KhpA is a small bacterial RNA-binding protein. The site addressed here is a mostly helical surface with both hydrophobic and polar side chains, including several arginines.

Target sequence: MQRRDGQRPPQRPPRRERPPIDPDLAMNRLATLVRYIAGQLVDDPDAIQVRARRRGRAVILRLSVPHDQLGKVIGREGKIARAIRTMLGIAAVRQGVHASLTIDDQIDAQPTATS

Starting minibinder, 85 residues: GEEEELREKIKEIPVLLARIAKKNGLDKKRRKYFEKPVEKFVESLENASPEEYEEAFYNFVKKVLPFLSKKAREKLLEVLFEEEQ

All the structures and binding effects described here are predicted by computation, not measured. Each round makes swaps in the parent, the best binder up to that point.

## Round 1

What does K9N/L80F do? The binder's Lys9, in helix 1, rests on target Thr86. Its Leu80, in helix 4, touches target Ala91 and makes a backbone hydrogen bond to Arg94.

The result is a predicted gain, and both swaps carry forward. Asn9 meets target Arg82, while Phe80 keeps leucine's contacts and adds target Leu33, Met87 and Ile90. The ring probably fills this hydrophobic patch better, though either swap may contribute.

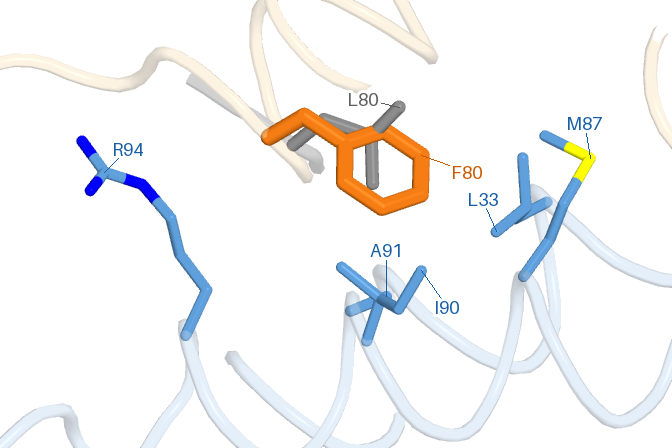
L80F beside target Leu33, Met87, Ile90 and Ala91, with the old side chain gray, the new one orange and target residues blue. In every panel, a dashed line is a polar contact in that particular model; a bond that most other predictions lack is treated as absent in the text.

## Round 2

How does L6G/R19Y fare? In binder helix 1, Leu6 grazes target Thr86 and Arg19 lies against target Leu41.

It brings a predicted loss. Tyr19 still meets Leu41, but Gly6 has no lasting contact, and binder Lys23 loses its hydrogen bond to the backbone of target Val42. Glycine's flexibility may weaken the helix.

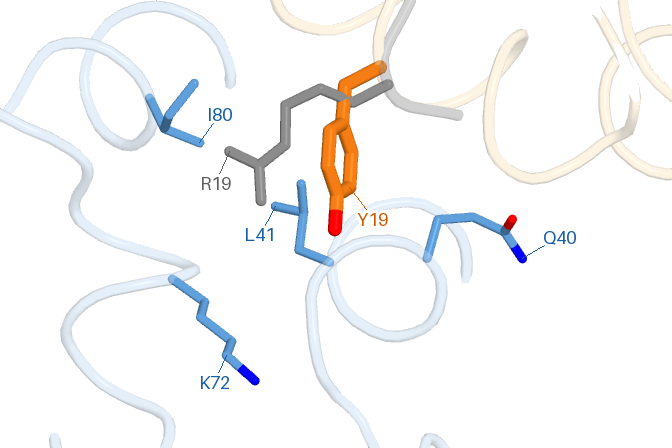
R19Y with target Gln40, Leu41, Lys72 and Ile80.

## Round 3

What about N24S/A72P? Binder Asn24 hydrogen-bonds to target Gln40, and binder Ala72 sits against target Tyr36.

This is a predicted loss. Ser24 seems too short to reach Gln40. Pro72 stays on Tyr36, but binder Ser69 loses its hydrogen bond to that tyrosine, perhaps because proline disturbs helix 4.

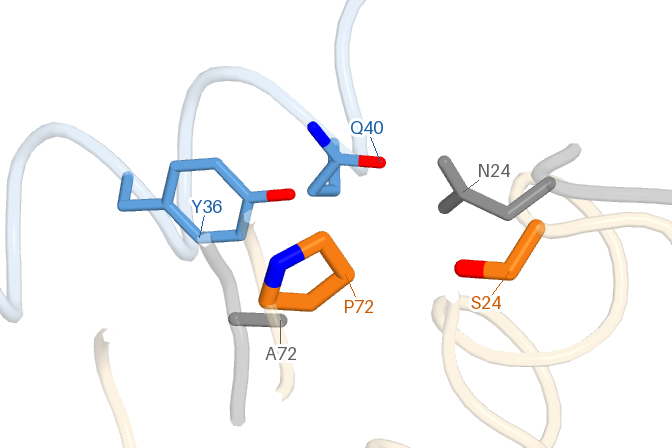
A72P and N24S near target Tyr36 and Gln40.

## Round 4

What follows from E5K/F80L? Binder Glu5 has no stable target contact, while Phe80 lies among the target's Leu33, Met87, Ile90 and Ala91.

A predicted loss follows. Lys5 also finds no partner, and Leu80 gives up Leu33 and Met87. The missing ring is the likelier cause, although the charge reversal at position 5 could matter too.

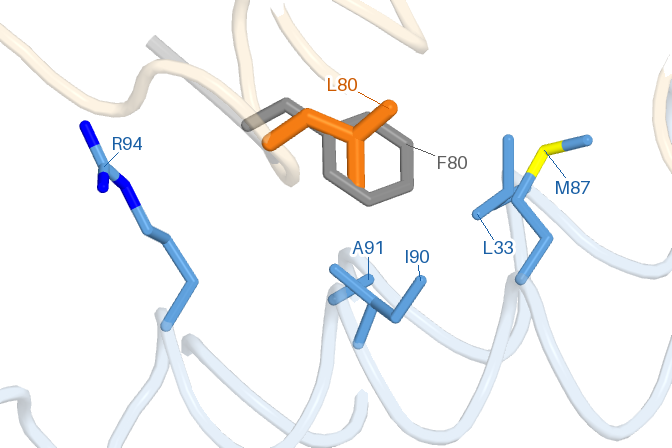
F80L among target Leu33, Met87, Ile90 and Ala91.

## Round 5

What happens with F57W/V79D? The binder's Phe57, in helix 3, touches target Met87 and Ile90. Its Val79 contacts target Leu33 and Ala91, with a backbone hydrogen bond to Gln95.

The predicted loss is large, and the binder can no longer be placed reliably on the target. Burying aspartate's charge among hydrophobic residues is probably costly, and the bulkier tryptophan may add crowding.

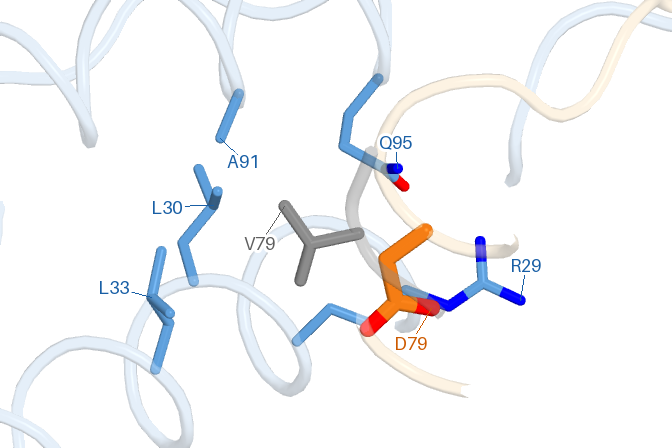
V79D, with the variant overlaid on the parent's pose, near target Arg29, Leu30, Leu33, Ala91 and Gln95.

## Round 6

How does S69P/K75V compare? The binder's loop residue Ser69 hydrogen-bonds to target Tyr36, and its Lys75, in helix 4, lies along target Thr32 and Tyr36.

The pair gives a predicted gain and joins the parent. Pro69 only brushes Tyr36, while Val75 sits against target Leu33 and Tyr36. A compact nonpolar side chain plausibly suits this surface better than lysine, and proline may stiffen the loop.

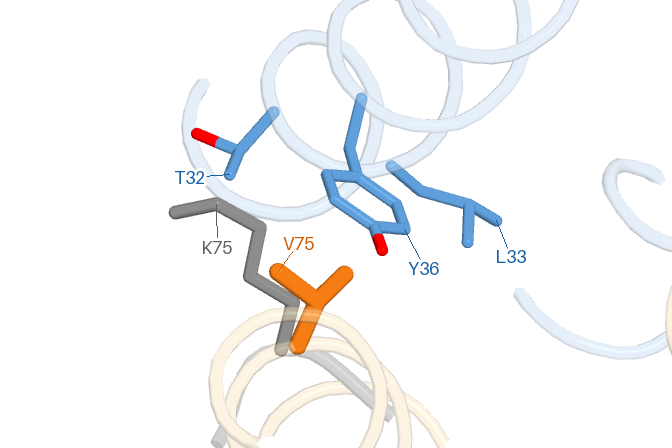
K75V against target Thr32, Leu33 and Tyr36.

## Round 7

What does Y58S/V75F change? Binder Tyr58 rests on target Ile90, and Val75 on target Leu33 and Tyr36.

It causes a large predicted loss. Ser58 trades Ile90 for a hydrogen bond to target Arg94. Phe75 touches target Thr32 and Leu33 but leaves Tyr36, and binder Val79 parts from target Arg29. Uncovering Ile90 and crowding helix 4 are both plausible causes.

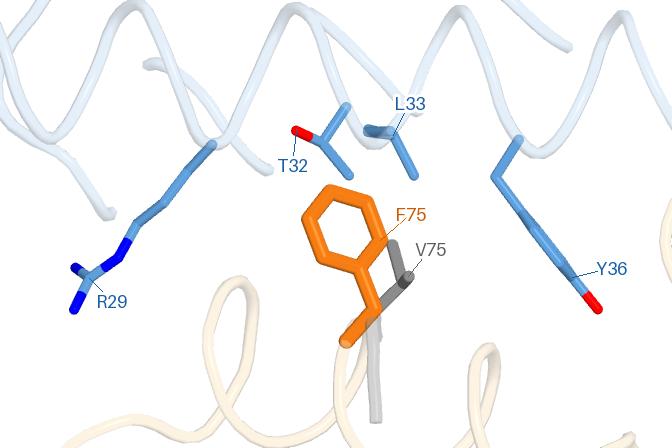
V75F with target Arg29, Thr32, Leu33 and Tyr36.

## Round 8

Where does N9R/V15L lead? Binder Asn9 touches and hydrogen-bonds to target Arg82, while binder Val15 has no regular target partner.

Predicted binding is essentially unchanged, so the parent stays. Arg9 lies along target Arg82 and Thr86, and Leu15 remains unengaged. Binder Glu12 gains a salt bridge to Arg82, but binder Ile10 and Ile13 lose some packing, so the effects may cancel.

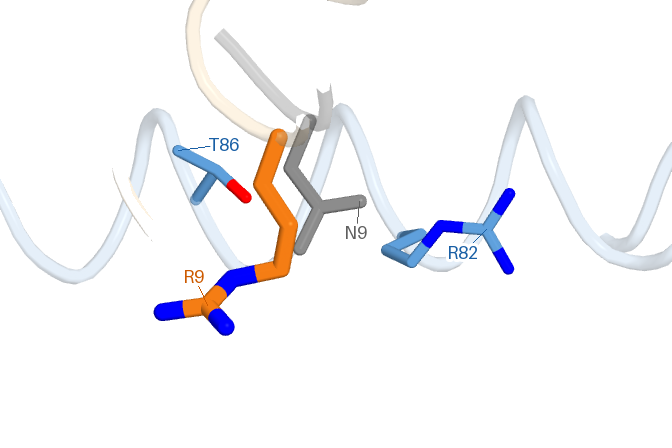
N9R beside target Arg82 and Thr86.

## Round 9

What comes of R19M/E82P? Binder Arg19 now only skims target Leu41 and Ile80, and Glu82, in the binder's tail, skims target Arg29.

A predicted gain results, and both swaps are kept. Met19 settles on Ile80 and Pro82 on target Arg94. Binder Glu78 exchanges its salt bridge with Arg29 for a backbone hydrogen bond to target Gln95. Methionine likely suits its hydrophobic neighbour, while proline may steady the tail.

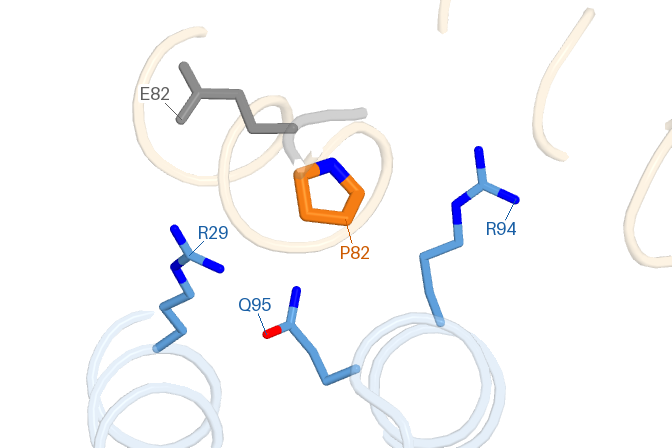
E82P near target Arg29, Arg94 and Gln95.

## Round 10

What is the effect of I13R/L16F? In binder helix 1, Ile13 meets target Ala83, Thr86 and Met87, and Leu16 meets target Ile37 and Leu41.

The effect is a large predicted loss. Arg13 holds no contact, Phe16 touches Ile37 and Met87, and binder Asn9, Ile10 and Leu17 all lose interactions. A long, charged residue probably cannot fit isoleucine's mostly nonpolar seat, and the new ring may also displace the helix.

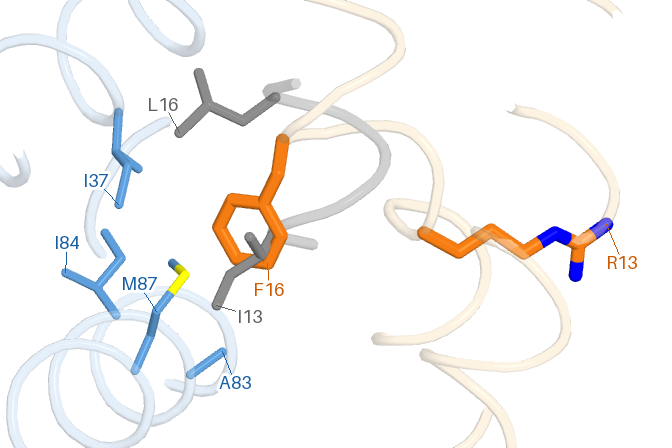
L16F and I13R, with the parent overlaid on the new pose, near target Ile37, Ala83, Ile84 and Met87.

## Round 11

How does I20D/E54I turn out? Binder Ile20 lies against target Tyr36 and Gln40, and Glu54 lightly touches target Ile90 and Val93.

It ends in a predicted loss. Asp20 hydrogen-bonds to Tyr36 and Ile54 reaches Ile90, but binder Met19 leaves target Ile80. The new contacts apparently fail to repay the nonpolar packing lost at position 20.

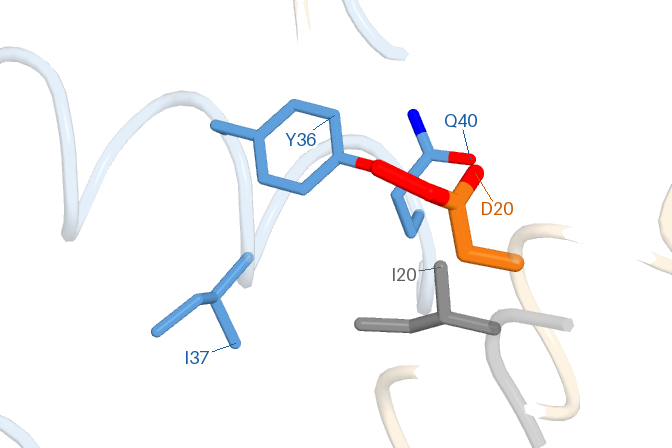
I20D with target Tyr36, Ile37 and Gln40.

## Round 12

And N24F/E78R? Binder Asn24 hydrogen-bonds to target Gln40. Binder Glu78 leans on target Arg29 and bonds through its backbone to Gln95.

Here there is a predicted loss. Phe24 touches Gln40 without the hydrogen bond. Arg78 keeps its backbone bond but leaves Arg29, possibly because the like charges repel.

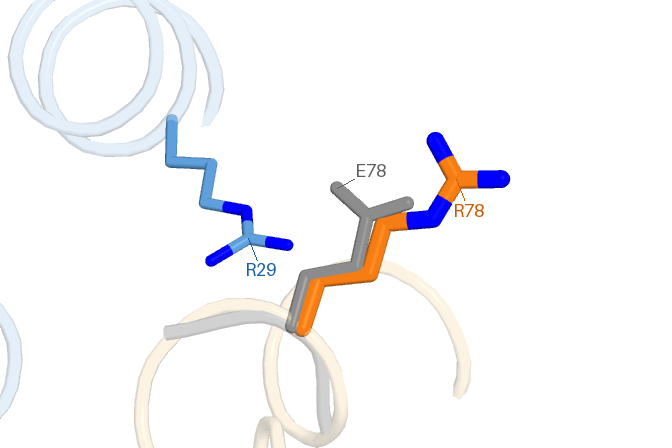
E78R beside target Arg29.

## Round 13

What does K23V/Y58W bring? Binder Lys23 hydrogen-bonds to the target backbone at Gln40 and Val42, and Tyr58 covers target Ile90 and Arg94.

It brings a large predicted loss. Val23 cannot make lysine's bonds, and binder Asn24 loses its own to Gln40. Trp58 retains Arg94 but not Ile90. Both the polar anchor and the hydrophobic cover are probably missed.

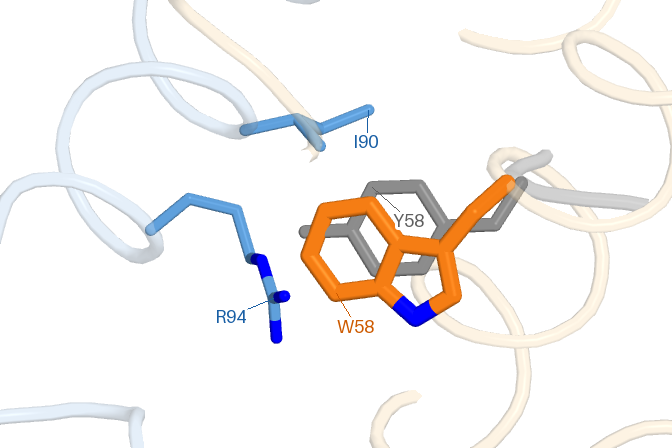
Y58W with target Ile90 and Arg94.

## Round 14

What about the pairing I10N/Y58W? Binder Ile10 sits on target Thr86 and Ile90, and Tyr58 on target Ile90 and Arg94.

Again the predicted loss is large. The polar Asn10 hardly reaches isoleucine's partners, and Trp58 holds only Arg94, so both swaps withdraw from Ile90. Suspicion falls on tryptophan, common to this round and the previous one, but neither round tests it alone.

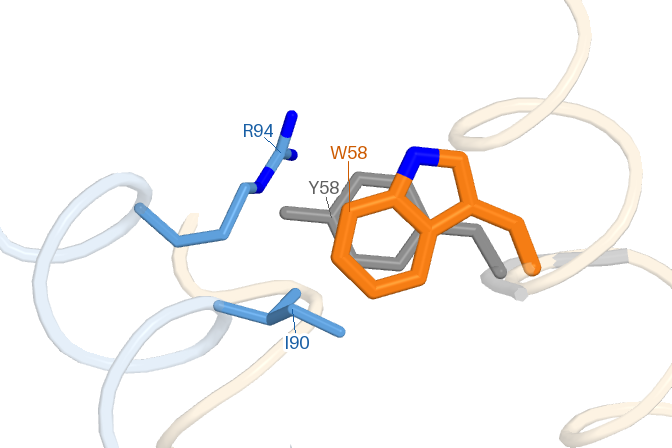
Y58W next to target Ile90 and Arg94.

## Round 15

How does the binder respond to N24L/V79G? Its Asn24 hydrogen-bonds to target Gln40, and its Val79 nestles among target Arg29, Leu33 and Ala91.

It suffers a large predicted loss. Leu24 merely grazes target Tyr36 and Gln40, and Gly79 keeps only the backbone bond to target Gln95. Glycine likely leaves a gap and loosens helix 4, on top of the hydrogen bond lost at position 24.

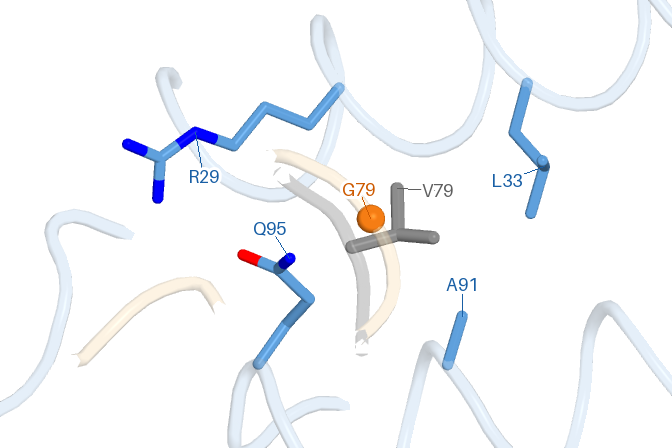
V79G among target Arg29, Leu33, Ala91 and Gln95.

## Round 16

What results from I13L/L17P? Binder Ile13 contacts target Ala83, Thr86 and Met87, and binder Leu17 also touches Met87.

The prediction is about level, and the parent is retained. Leu13 keeps the same partners, as suits a similar side chain. Pro17 scarcely meets Met87, but binder Leu16 now reaches it, which may offset the usual cost of proline in a helix.

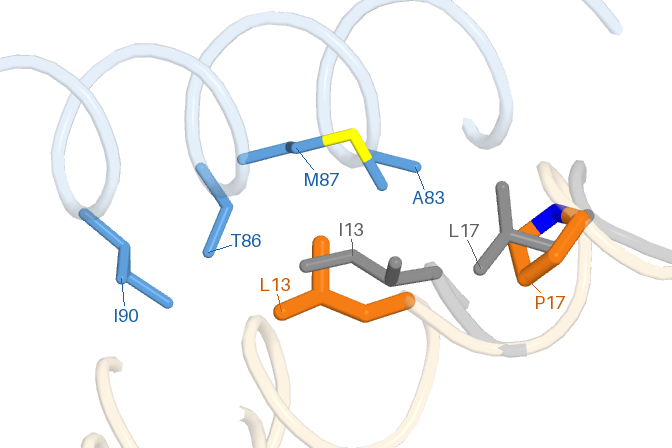
I13L and L17P with target Ala83, Thr86, Met87 and Ile90.

## Round 17

What does A72S/P82E do? Binder Ala72 rests on target Tyr36, and Pro82 on target Arg94.

The outcome is a predicted loss. Ser72 adds hydrogen bonding to Tyr36, Glu82 makes a backbone bond to Arg94, and binder Glu78 trades its bond to target Gln95 for the salt bridge with Arg29. Farther off, binder Ile10 and Leu17 lose hydrophobic contacts. The local contacts do not readily explain the result, though a floppier tail might.

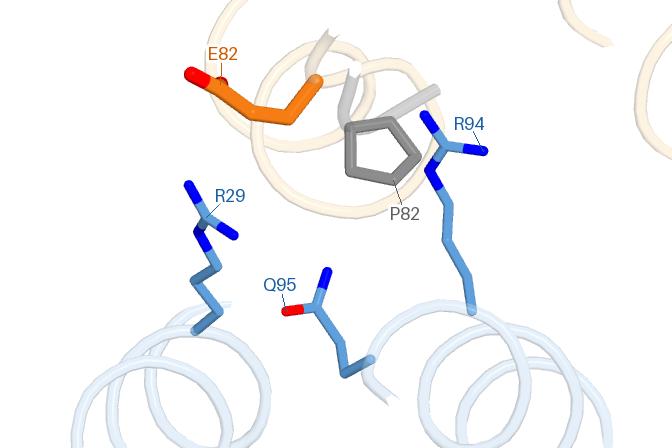
P82E near target Arg29, Arg94 and Gln95.

## Round 18

How does I13M/F57G fare? Binder Ile13 lies on target Ala83, Thr86 and Met87, and Phe57 on target Ile90.

It yields a predicted loss. Met13 shifts to Met87 and Ile90, Gly57 makes only faint contact, and binder Tyr58 slips off Ile90. Removing the ring probably costs both packing and stability in helix 3, though methionine may share the blame.

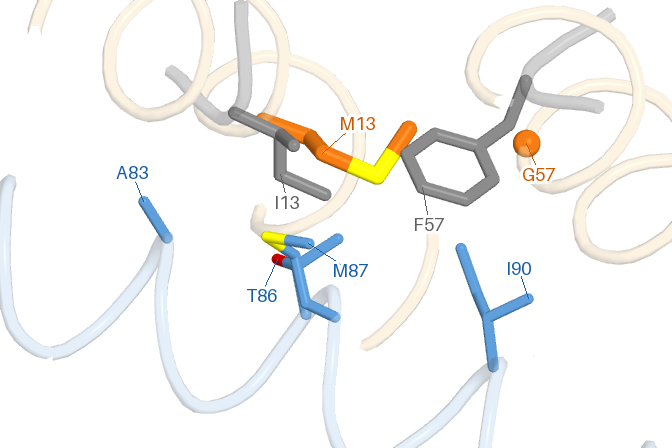
I13M and F57G beside target Ala83, Thr86, Met87 and Ile90.

## Which design comes out best?

The round 9 design does, carrying K9N/R19M/S69P/K75V/L80F/E82P. It shows a large predicted gain over the start, and its interface is modelled with confidence.

Final sequence: GEEEELRENIKEIPVLLAMIAKKNGLDKKRRKYFEKPVEKFVESLENASPEEYEEAFYNFVKKVLPFLPKKAREVLLEVFFPEEQ

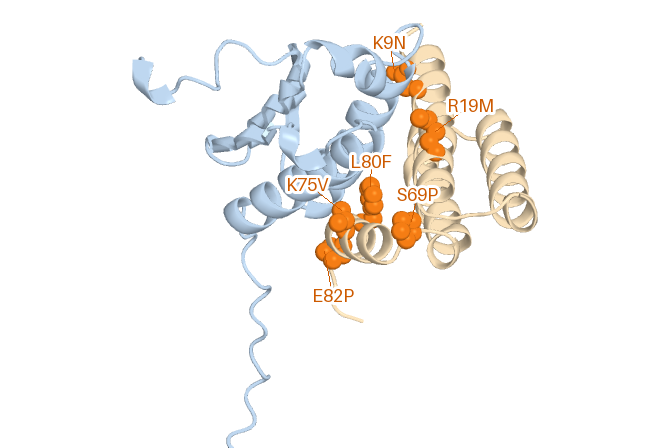
The final complex, with the target pale blue, the binder pale orange and side chains that differ from the start as orange spheres.

## What does KhpA want from a binder?

The predictions favor a closely fitted hydrophobic face with polar anchors at its edge, though paired swaps make each position's role an inference. In binder helix 1, they favor aliphatic side chains at 10, 13, 16 and 20, covering the target from Ile90 and Met87 across to Leu41 and Tyr36. Leucine appears acceptable at 13, and methionine at 19 suits target Ile80. Binder Lys23 and Asn24 supply hydrogen bonds around target Gln40 and Val42, and every variant replacing either shows a predicted loss.

In helix 3, the favored residues are Phe57 and Tyr58, over target Ile90. In helix 4, they are compact valines at 75 and 79 against target Leu33, and phenylalanine at 80 against target Met87, Ile90 and Ala91. Prolines at binder loop positions 69 and 82 accompany predicted gains.

The predictions argue against charge at binder positions 13, 20 and 79, arginine facing target Arg29, glycine in the contacting helices, and oversized rings at 58 or 75. On this surface, an extra hydrogen bond does not appear to make up for lost hydrophobic packing.